# Fitting a minibinder to a loop of a DUF2147 protein

The surface this binder covers is a loop rich in isoleucine, leucine and glycine, flanked by strands that present tyrosine, arginine, lysine and threonine. It belongs to the target, a DUF2147 domain-containing protein from Bacteroidota. The minibinder has 72 residues and three helices.

Target sequence: MILDKIRPVFFAILALAFFHSSSFAAGTDPLIGVWYNQDKDAKIEIYKCGEKFCGKIVWLKNPKDDAGKEKLDTKNPDKDLRSKPIMGINLLKGFTAEGDGEYEGGTIYNPKEGKTYSCELKLKKAGKQLKVRGYIGISLIGKTQYWDRAE

Starting binder sequence: SIYDLSDEEYMRRILRFLEEEYARTGSLEALKEQLDADREMAALPVETQEEKEHNERAFRLFEEVYNEFIAQ

Computed backbone of the complex, before any changes:
């Protein structure tokens, strides 16, 4: 059986709860800044929100719809949010620094779909690129985008 | 790289995931929801053929581990 081959022989998993020393220095974390998304049609500002990291849309290449009206968050599953602009939404929420330029435990909202994915982030290329990996279930199965630092 | 993992290493990660979810929820129905979520994710369009093939392989292995896990 495949489970017999991959299970460890020991059951004594000491899931020790370690308190990690996290840097809370605002404005010094290399994740903080403005990033172009992969399609270069939005800029996302990542910032410290309490003890975690969040991100909001601060620029859209095409901020108006075909009727000249501000684009709205019309696919949002919360009906009360559907009349709000896409500009300024917090699409990244809840990321915790895990060390070595890795950030986990957060989510990404895609307003084009009205869907939220679990998300992991990793700094690449000396902080000039951000690997953004979205998934629904296990993180092993997902999709990856690369965002470039705008500033 | 996750693209370079052996089938055995994929299956270990999947087993750990299922064990943790079952420990948290106590629910085989919750594990079925995870299988369905990962089927959906593996079917979504991705940017590269490498990622597409990785997700297809990883989901095939997920389903194998899942089926054996719920059978015990």
């Amino acid at each position: 059986m495949i489970l017999d081959k991959i299970r460890p022989v020991f059951f004594a998993i000491l899931a020790l709860a370690f308190f990690h020393s996290s840097s809370f220095a605002a404005g010094t974390d290399p994740l903080i800044g403005v990033w172009y998304n992969q399609d270069k049609d939005a800029k996302i500002e990542i910032y410290k929100c309490g003890e975690k990291f969040c991100g909001k849309i601060v620029w859209l290449k095409n901020p108006k719809d075909d009727a000249g009206k501000e684009k709205l968050d019309t696919k949002n599953p919360d009906k009360d949010l559907r009349s709000k602009p896409i500009m300024g939404i917090n699409l990244l929420k809840g990321f915790t620094a895990e060390g070595d330029g890795e950030y986990e435990g957060g989510t990404i909202y895609n307003p084009k779909e009205g869907k939220t994915y679990s998300c992991e982030l990793k700094l690449k290329k000396a902080g000039k690129q951000l690997k953004v990996r979205g998934y629904i279930g296990i993180s092993l199965i997902g999709k990856t985008q690369y965002w470039d630092r705008a500033e | 790289s996750i693209y370079d993992l052996s089938d055995e290493e994929y299956m270990r990660r999947i087993l750990r995931f299922l064990e943790e979810e079952y420990a948290r929820t106590g629910s085989l129905e919750a594990l079925k929801e995870q299988l369905d979520a990962d089927r959906e994710m593996a079917a979504l369009p991705v940017e590269t053929q490498e990622e597409k093939e990785h997700n297809e392989r990883a989901f095939r292995l997920f389903e194998e581990v899942y089926n054996e896990f719920i059978a015990q």

All structures and binding effects described here are computed, not measured. Each mutant is made from the best binder so far, called the reference, and compared with it. The starting design is the first reference.

## The end of helix 2 and the following loop

What does Leu44Val do in the binder's loop between helices 2 and 3? It weakens the modelled interaction. Leucine grazes the target's Tyr117 and Lys143, while the shorter valine reaches only Lys143. Binder Phe17 also loses its contact with target Gly137, and binder Glu40 its salt bridge to target Lys115, so the cost may be partly indirect.

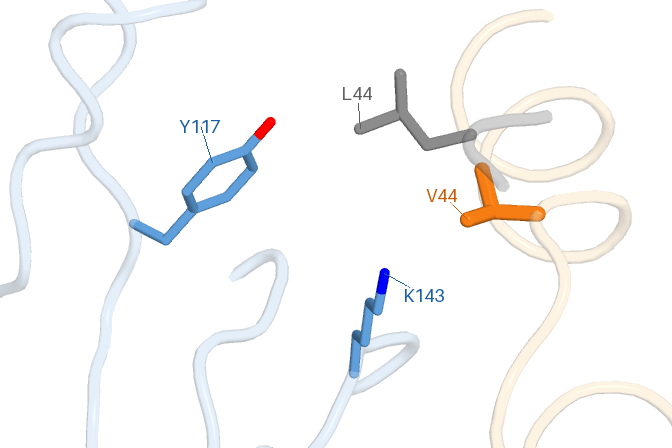
Leu44Val beside target Tyr117 and Lys143, with the old side chain in gray, the new one in orange and target residues in blue. Dashes in these pictures mark polar contacts in a single prediction; the text follows the consensus of the predictions, so the two can differ.

How does Met41Lys, on helix 2, fare? The modelled interaction gets much weaker. Methionine nestles among the target's Tyr117, Tyr135, Ile136, Ile141, Gly142 and Lys143, whereas the lysine mutant cannot be placed reliably on the target. Both side chains are long and flexible, but lysine ends in a charge, which is probably costly in these largely nonpolar surroundings.

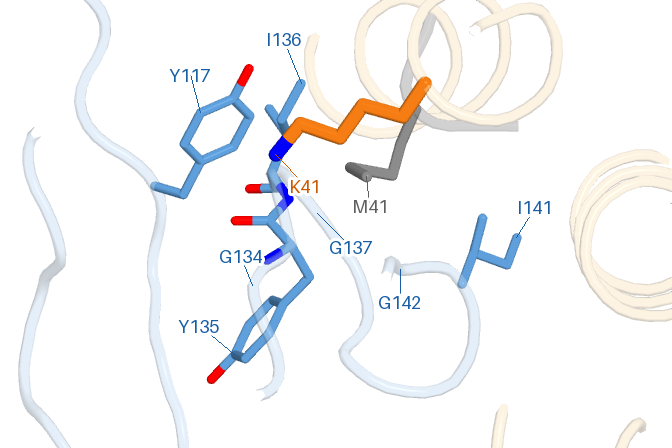
Met41Lys laid onto the reference pose, among target residues including Tyr117, Tyr135, Ile136 and Ile141.

What about Glu47Ser, further along the binder's loop? The modelled interaction stays about the same, and the mutation is not kept. Glutamate and serine both merely brush the target's Gln38 and Thr144. Binder Gln72 loses its contacts with target Leu3 and Arg7, at no evident cost.

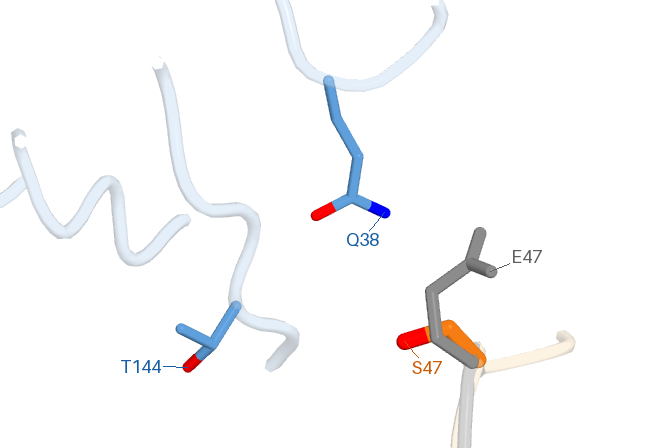
Glu47Ser near target Gln38 and Thr144.

## Along the backbone of the target loop

What follows from Asn55Phe on helix 3? A much weaker modelled interaction results. Asparagine rests against target Ile141 and hydrogen-bonds to the backbone of Gly142. Phenylalanine touches the target's Gly142 and Lys143 but cannot make that bond. Binder Glu51 also loses its links to target Arg133 and the Thr144 backbone, suggesting that the ring disturbs its neighbours.

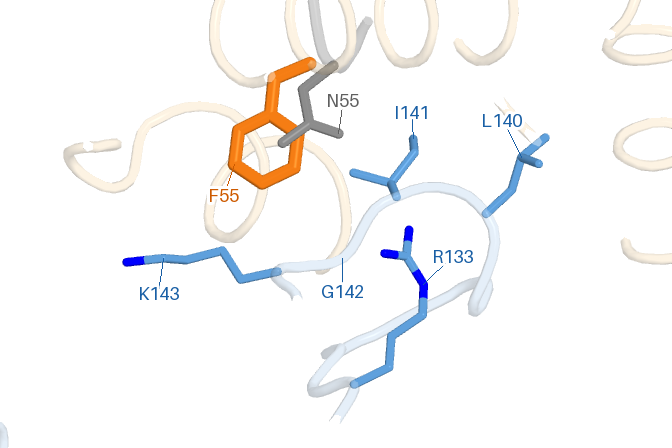
Asn55Phe with target Arg133 and the stretch from Leu140 to Lys143.

How does the binder respond to Asp38Gln on helix 2? The modelled interaction gets stronger, and this mutant becomes the reference. Aspartate lies against the target's Gly137, Ile138 and Ile141 and hydrogen-bonds to the Ile138 backbone. Glutamine bonds to the backbone of target Ile136 instead. A neutral amide, able to donate as well as accept hydrogen bonds, plausibly suits this greasy loop better than a charge does.

Elsewhere, the backbone of binder Pro45 gains a hydrogen bond to target Lys143, while helix 1 gives up some contacts near the target's N-terminus.

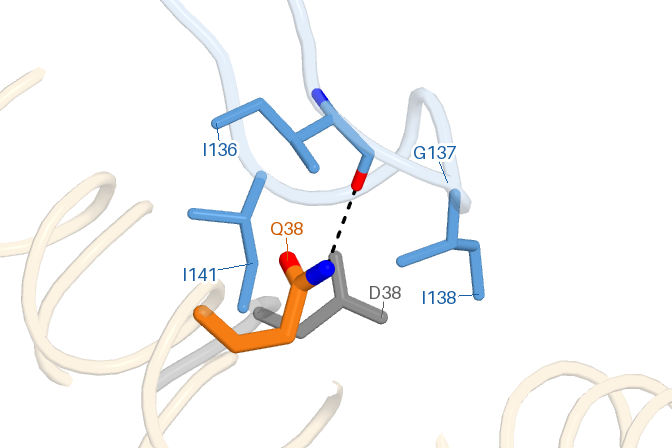
Asp38Gln beside target Ile136, Gly137, Ile138 and Ile141.

With that glutamine in place, what does Met41Lys do? Again the modelled interaction becomes far weaker. Methionine here contacts the target's Tyr117, Ile136 and Gly142, and with lysine no dependable bound arrangement emerges. The same result in both backgrounds supports the idea that this site disfavors a positive charge.

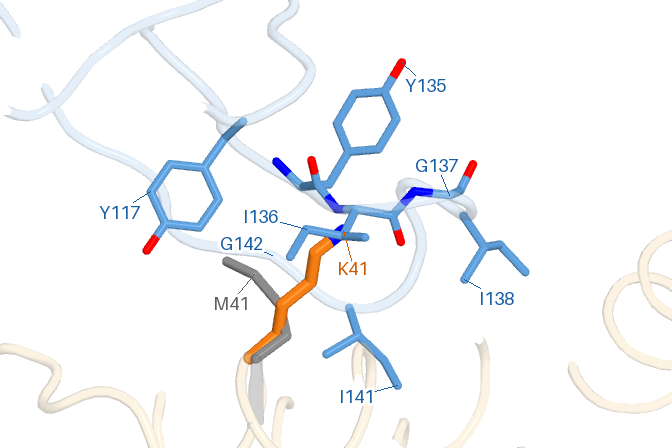
Met41Lys superimposed on the reference pose, near target residues including Tyr117, Ile136 and Gly142.

What happens with Asn55Ala, which puts a small side chain on helix 3? The modelled interaction weakens sharply. Alanine keeps neither the contact with target Ile141 nor the bond to Gly142. Binder Val46 and Glu51 also come away from target Lys143, and the salt bridge to target Arg133 disappears. Since large and small replacements both do badly, asparagine's hydrogen bond is probably important.

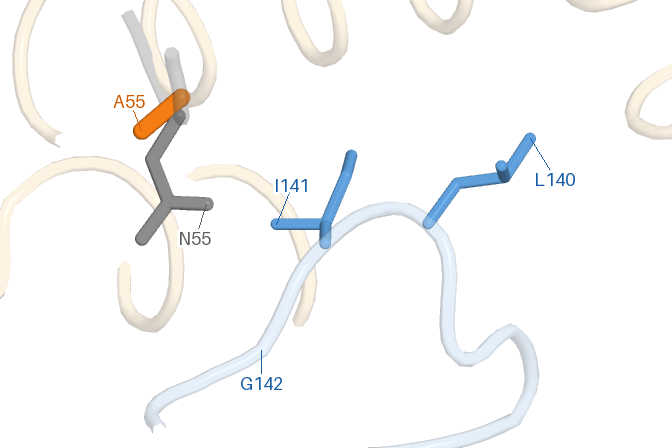
Asn55Ala next to target Leu140, Ile141 and Gly142.

## The loop's side chains and the flanking strands

How does Phe17Asp on helix 1 turn out? It leaves the modelled interaction much weaker. The phenylalanine ring covers target Gly137 and Ile138, while aspartate touches only Ile138. A small charged group is likely a poor partner for this nonpolar patch, and new contacts from binder Gln38 and Ala42 to target Ile141 do not compensate.

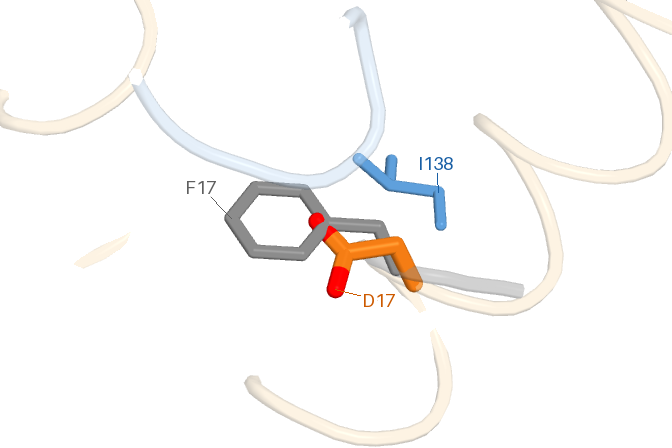
Phe17Asp at target Ile138, with the reference binder laid onto the mutant's pose.

What is the effect of Glu51Ile on helix 3? The modelled interaction is far weaker. Glutamate forms a salt bridge with target Arg133, lies against Lys143 and Thr144, and hydrogen-bonds to both the backbone and side chain of Thr144. Isoleucine has no polar group to do this and finds no lasting contact. Binder Pro45 and Val46 also lose their hold on target Lys143.

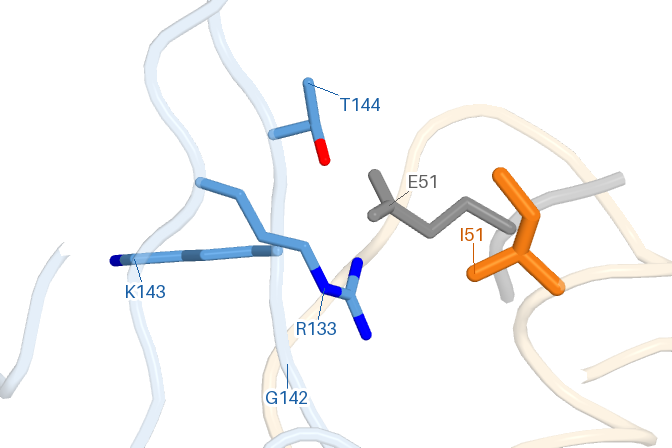
Glu51Ile with target Arg133, Gly142, Lys143 and Thr144.

Back in the binder's loop, where does Leu44Trp lead? It gives a weaker modelled interaction. Both side chains lean on target Tyr117, but the mutant lacks the hydrogen bond from the binder's Pro45 backbone to target Lys143. Together with the valine result, this suggests that leucine's size and shape help nearby residues sit well.

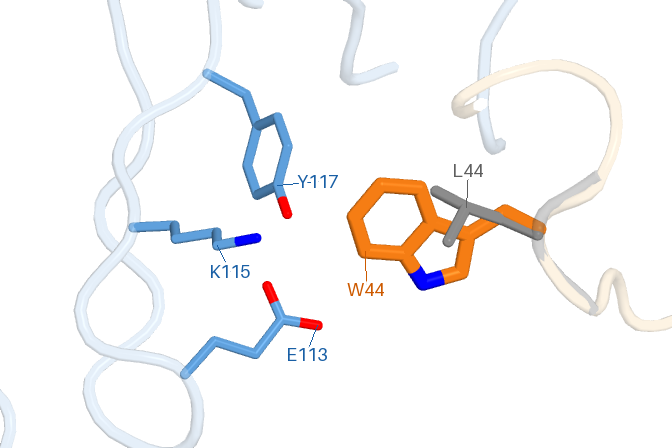
Leu44Trp near target Glu113, Lys115 and Tyr117, with the reference binder laid onto the mutant's pose.

What does Phe62Ile bring to helix 3? The modelled interaction loses strength. Phenylalanine only skims target Ile138, whereas isoleucine settles against target Ile141, as does binder Ala42 in this mutant. These added contacts do not explain the loss.

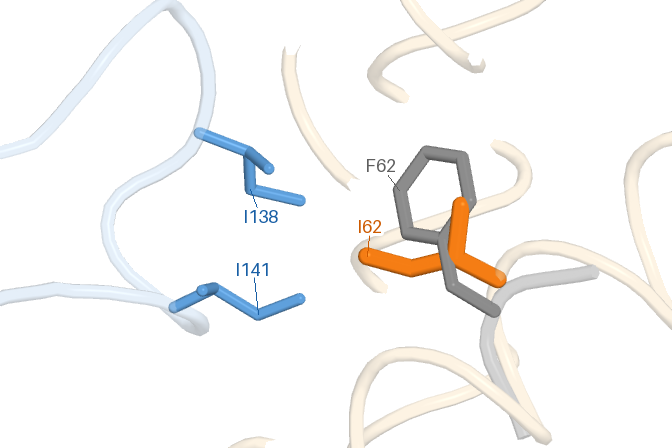
Phe62Ile beside target Ile138 and Ile141.

And Glu51Tyr, on the same helix? Here the modelled interaction weakens greatly. Glutamate ties the reference to target Arg133 and Thr144, while the tyrosine mutant has no trustworthy placement. Tyrosine can form hydrogen bonds, but its bulky, neutral side chain probably cannot stand in for a carboxylate.

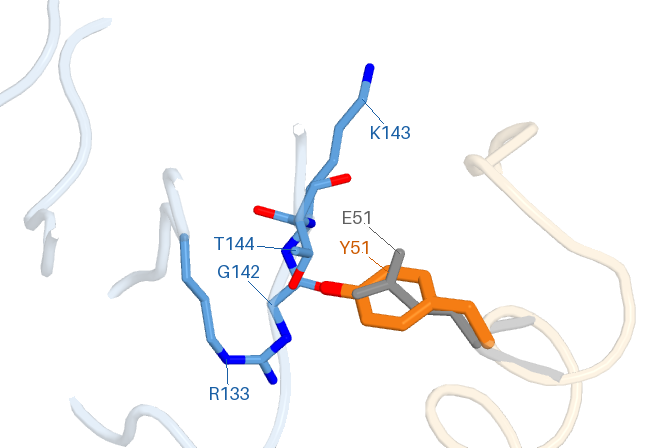
Glu51Tyr laid onto the reference pose, with target Arg133, Gly142, Lys143 and Thr144.

What comes of Ala42Leu on helix 2? The modelled interaction is essentially unchanged, so alanine stays. Despite its greater size, leucine makes only the same glancing contact with target Ile141. Binder Gln38 gains a contact with that isoleucine, without apparent benefit.

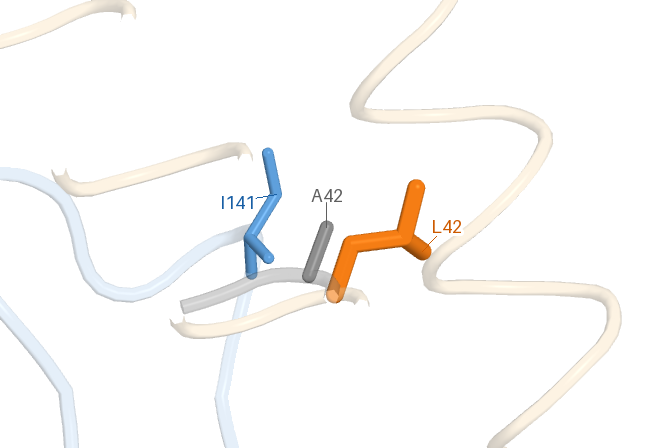
Ala42Leu near target Ile141.

How does Tyr10Leu on helix 1 compare with the reference? It strengthens the modelled interaction, and this mutant, which also carries Asp38Gln, becomes the new reference. Tyrosine and leucine both sit against target Leu140, and binder Gln38 picks up a contact with target Ile141. A compact, wholly nonpolar side chain may fit Leu140 better, though the contacts alone do not establish why.

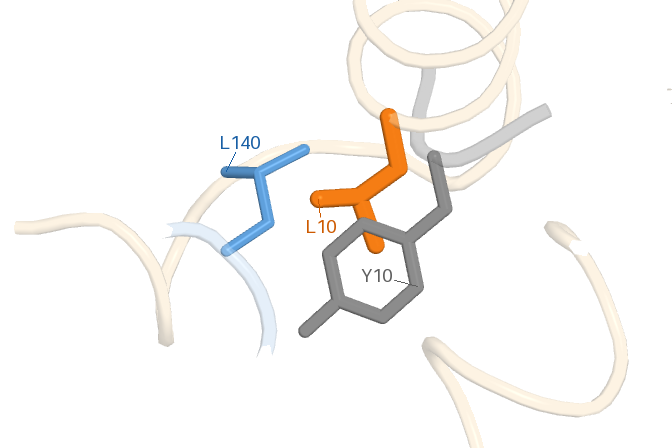
Tyr10Leu against target Leu140.

## The polar edge around the target's Thr144

What does Glu47Gln do in the binder's loop? The modelled interaction holds about level, and the reference stands. In this reference, glutamate touches and hydrogen-bonds to the target's Gln38. The new glutamine only brushes that residue and target Thr144, so the bond seems to contribute little.

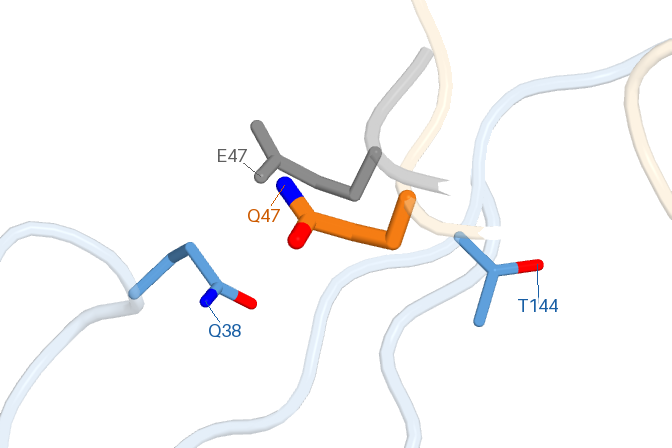
Glu47Gln beside target Gln38 and Thr144.

How does helix 3 take Glu51His? The modelled interaction gets weaker. Histidine makes no persistent contact, giving up the salt bridge to target Arg133 and the hydrogen bonds to Thr144. A salt bridge from binder Glu40 to target Lys115 returns but does not make up the difference. As with isoleucine and tyrosine, the missing carboxylate is the likely cause.

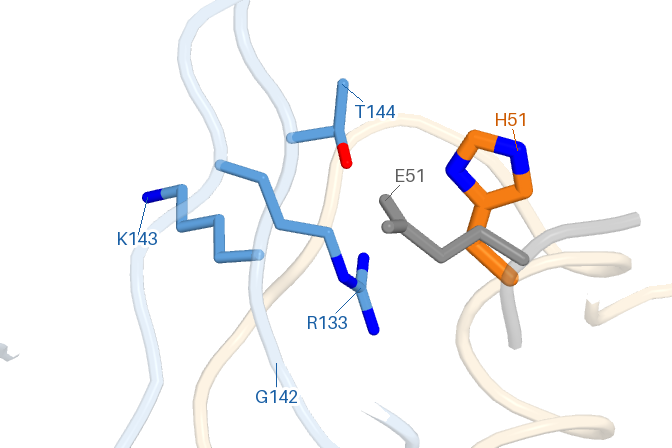
Glu51His with target Arg133, Gly142, Lys143 and Thr144.

What if the binder's loop carries Glu47Trp? There is little change in the modelled interaction, and glutamate is retained. Tryptophan lies against the target's Gln38 without the hydrogen bond, and binder Glu40 again pairs with target Lys115. The position appears to have room for very different side chains.

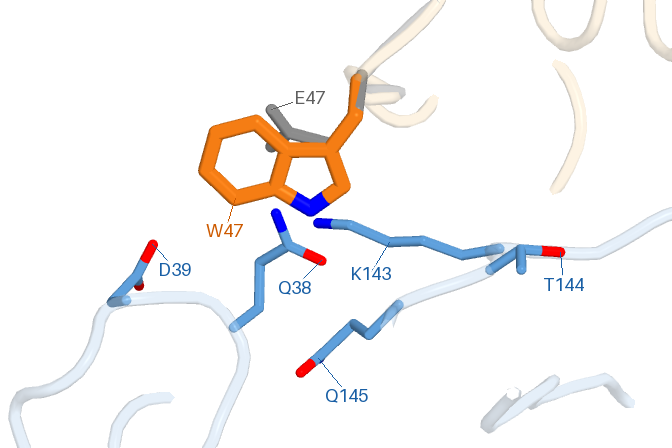
Glu47Trp near target Gln38, Asp39, Lys143, Thr144 and Gln145.

## The whole interface

The best design overall carries Tyr10Leu and Asp38Gln. Its modelled interaction is stronger than that of the starting design, and its interface is predicted with confidence.

Final binder sequence: SIYDLSDEELMRRILRFLEEEYARTGSLEALKEQLDAQREMAALPVETQEEKEHNERAFRLFEEVYNEFIAQ

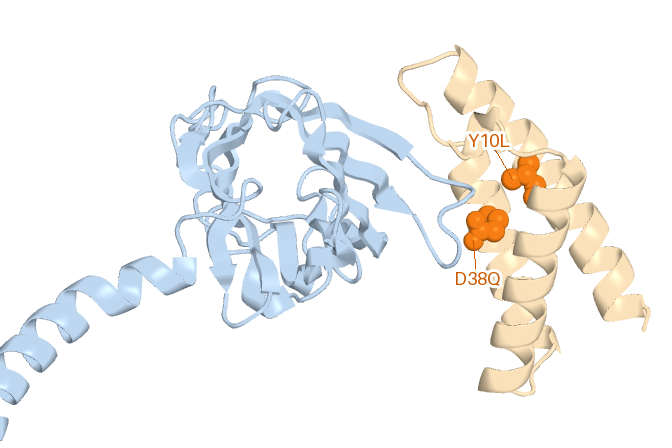
The final complex, with the target in pale blue, the binder in pale orange and the side chains from Tyr10Leu and Asp38Gln as orange spheres.

What, then, does this target want from a binder? The predictions favor nonpolar cover for its loop: binder Leu10 on target Leu140, binder Phe17 over target Gly137 and Ile138, and binder Met41 among target Tyr117, Ile136 and Gly142. They also favor neutral amides that reach the loop's backbone, with binder Gln38 bonding to target Ile136 and binder Asn55 to target Gly142. At the neighbouring strands they prefer glutamate at binder position 51, where one side chain engages both Arg133 and Thr144 of the target.

The changes to avoid in the binder, according to the predictions, are lysine at 41, aspartate at 17, and loss of the amide at 55 or the carboxylate at 51. Binder Leu44 and Phe62 also do better than the replacements tried, despite their modest contacts. Position 42 accepts alanine or leucine, and position 47 accepts side chains from serine to tryptophan, with no predicted gain from added bulk at either.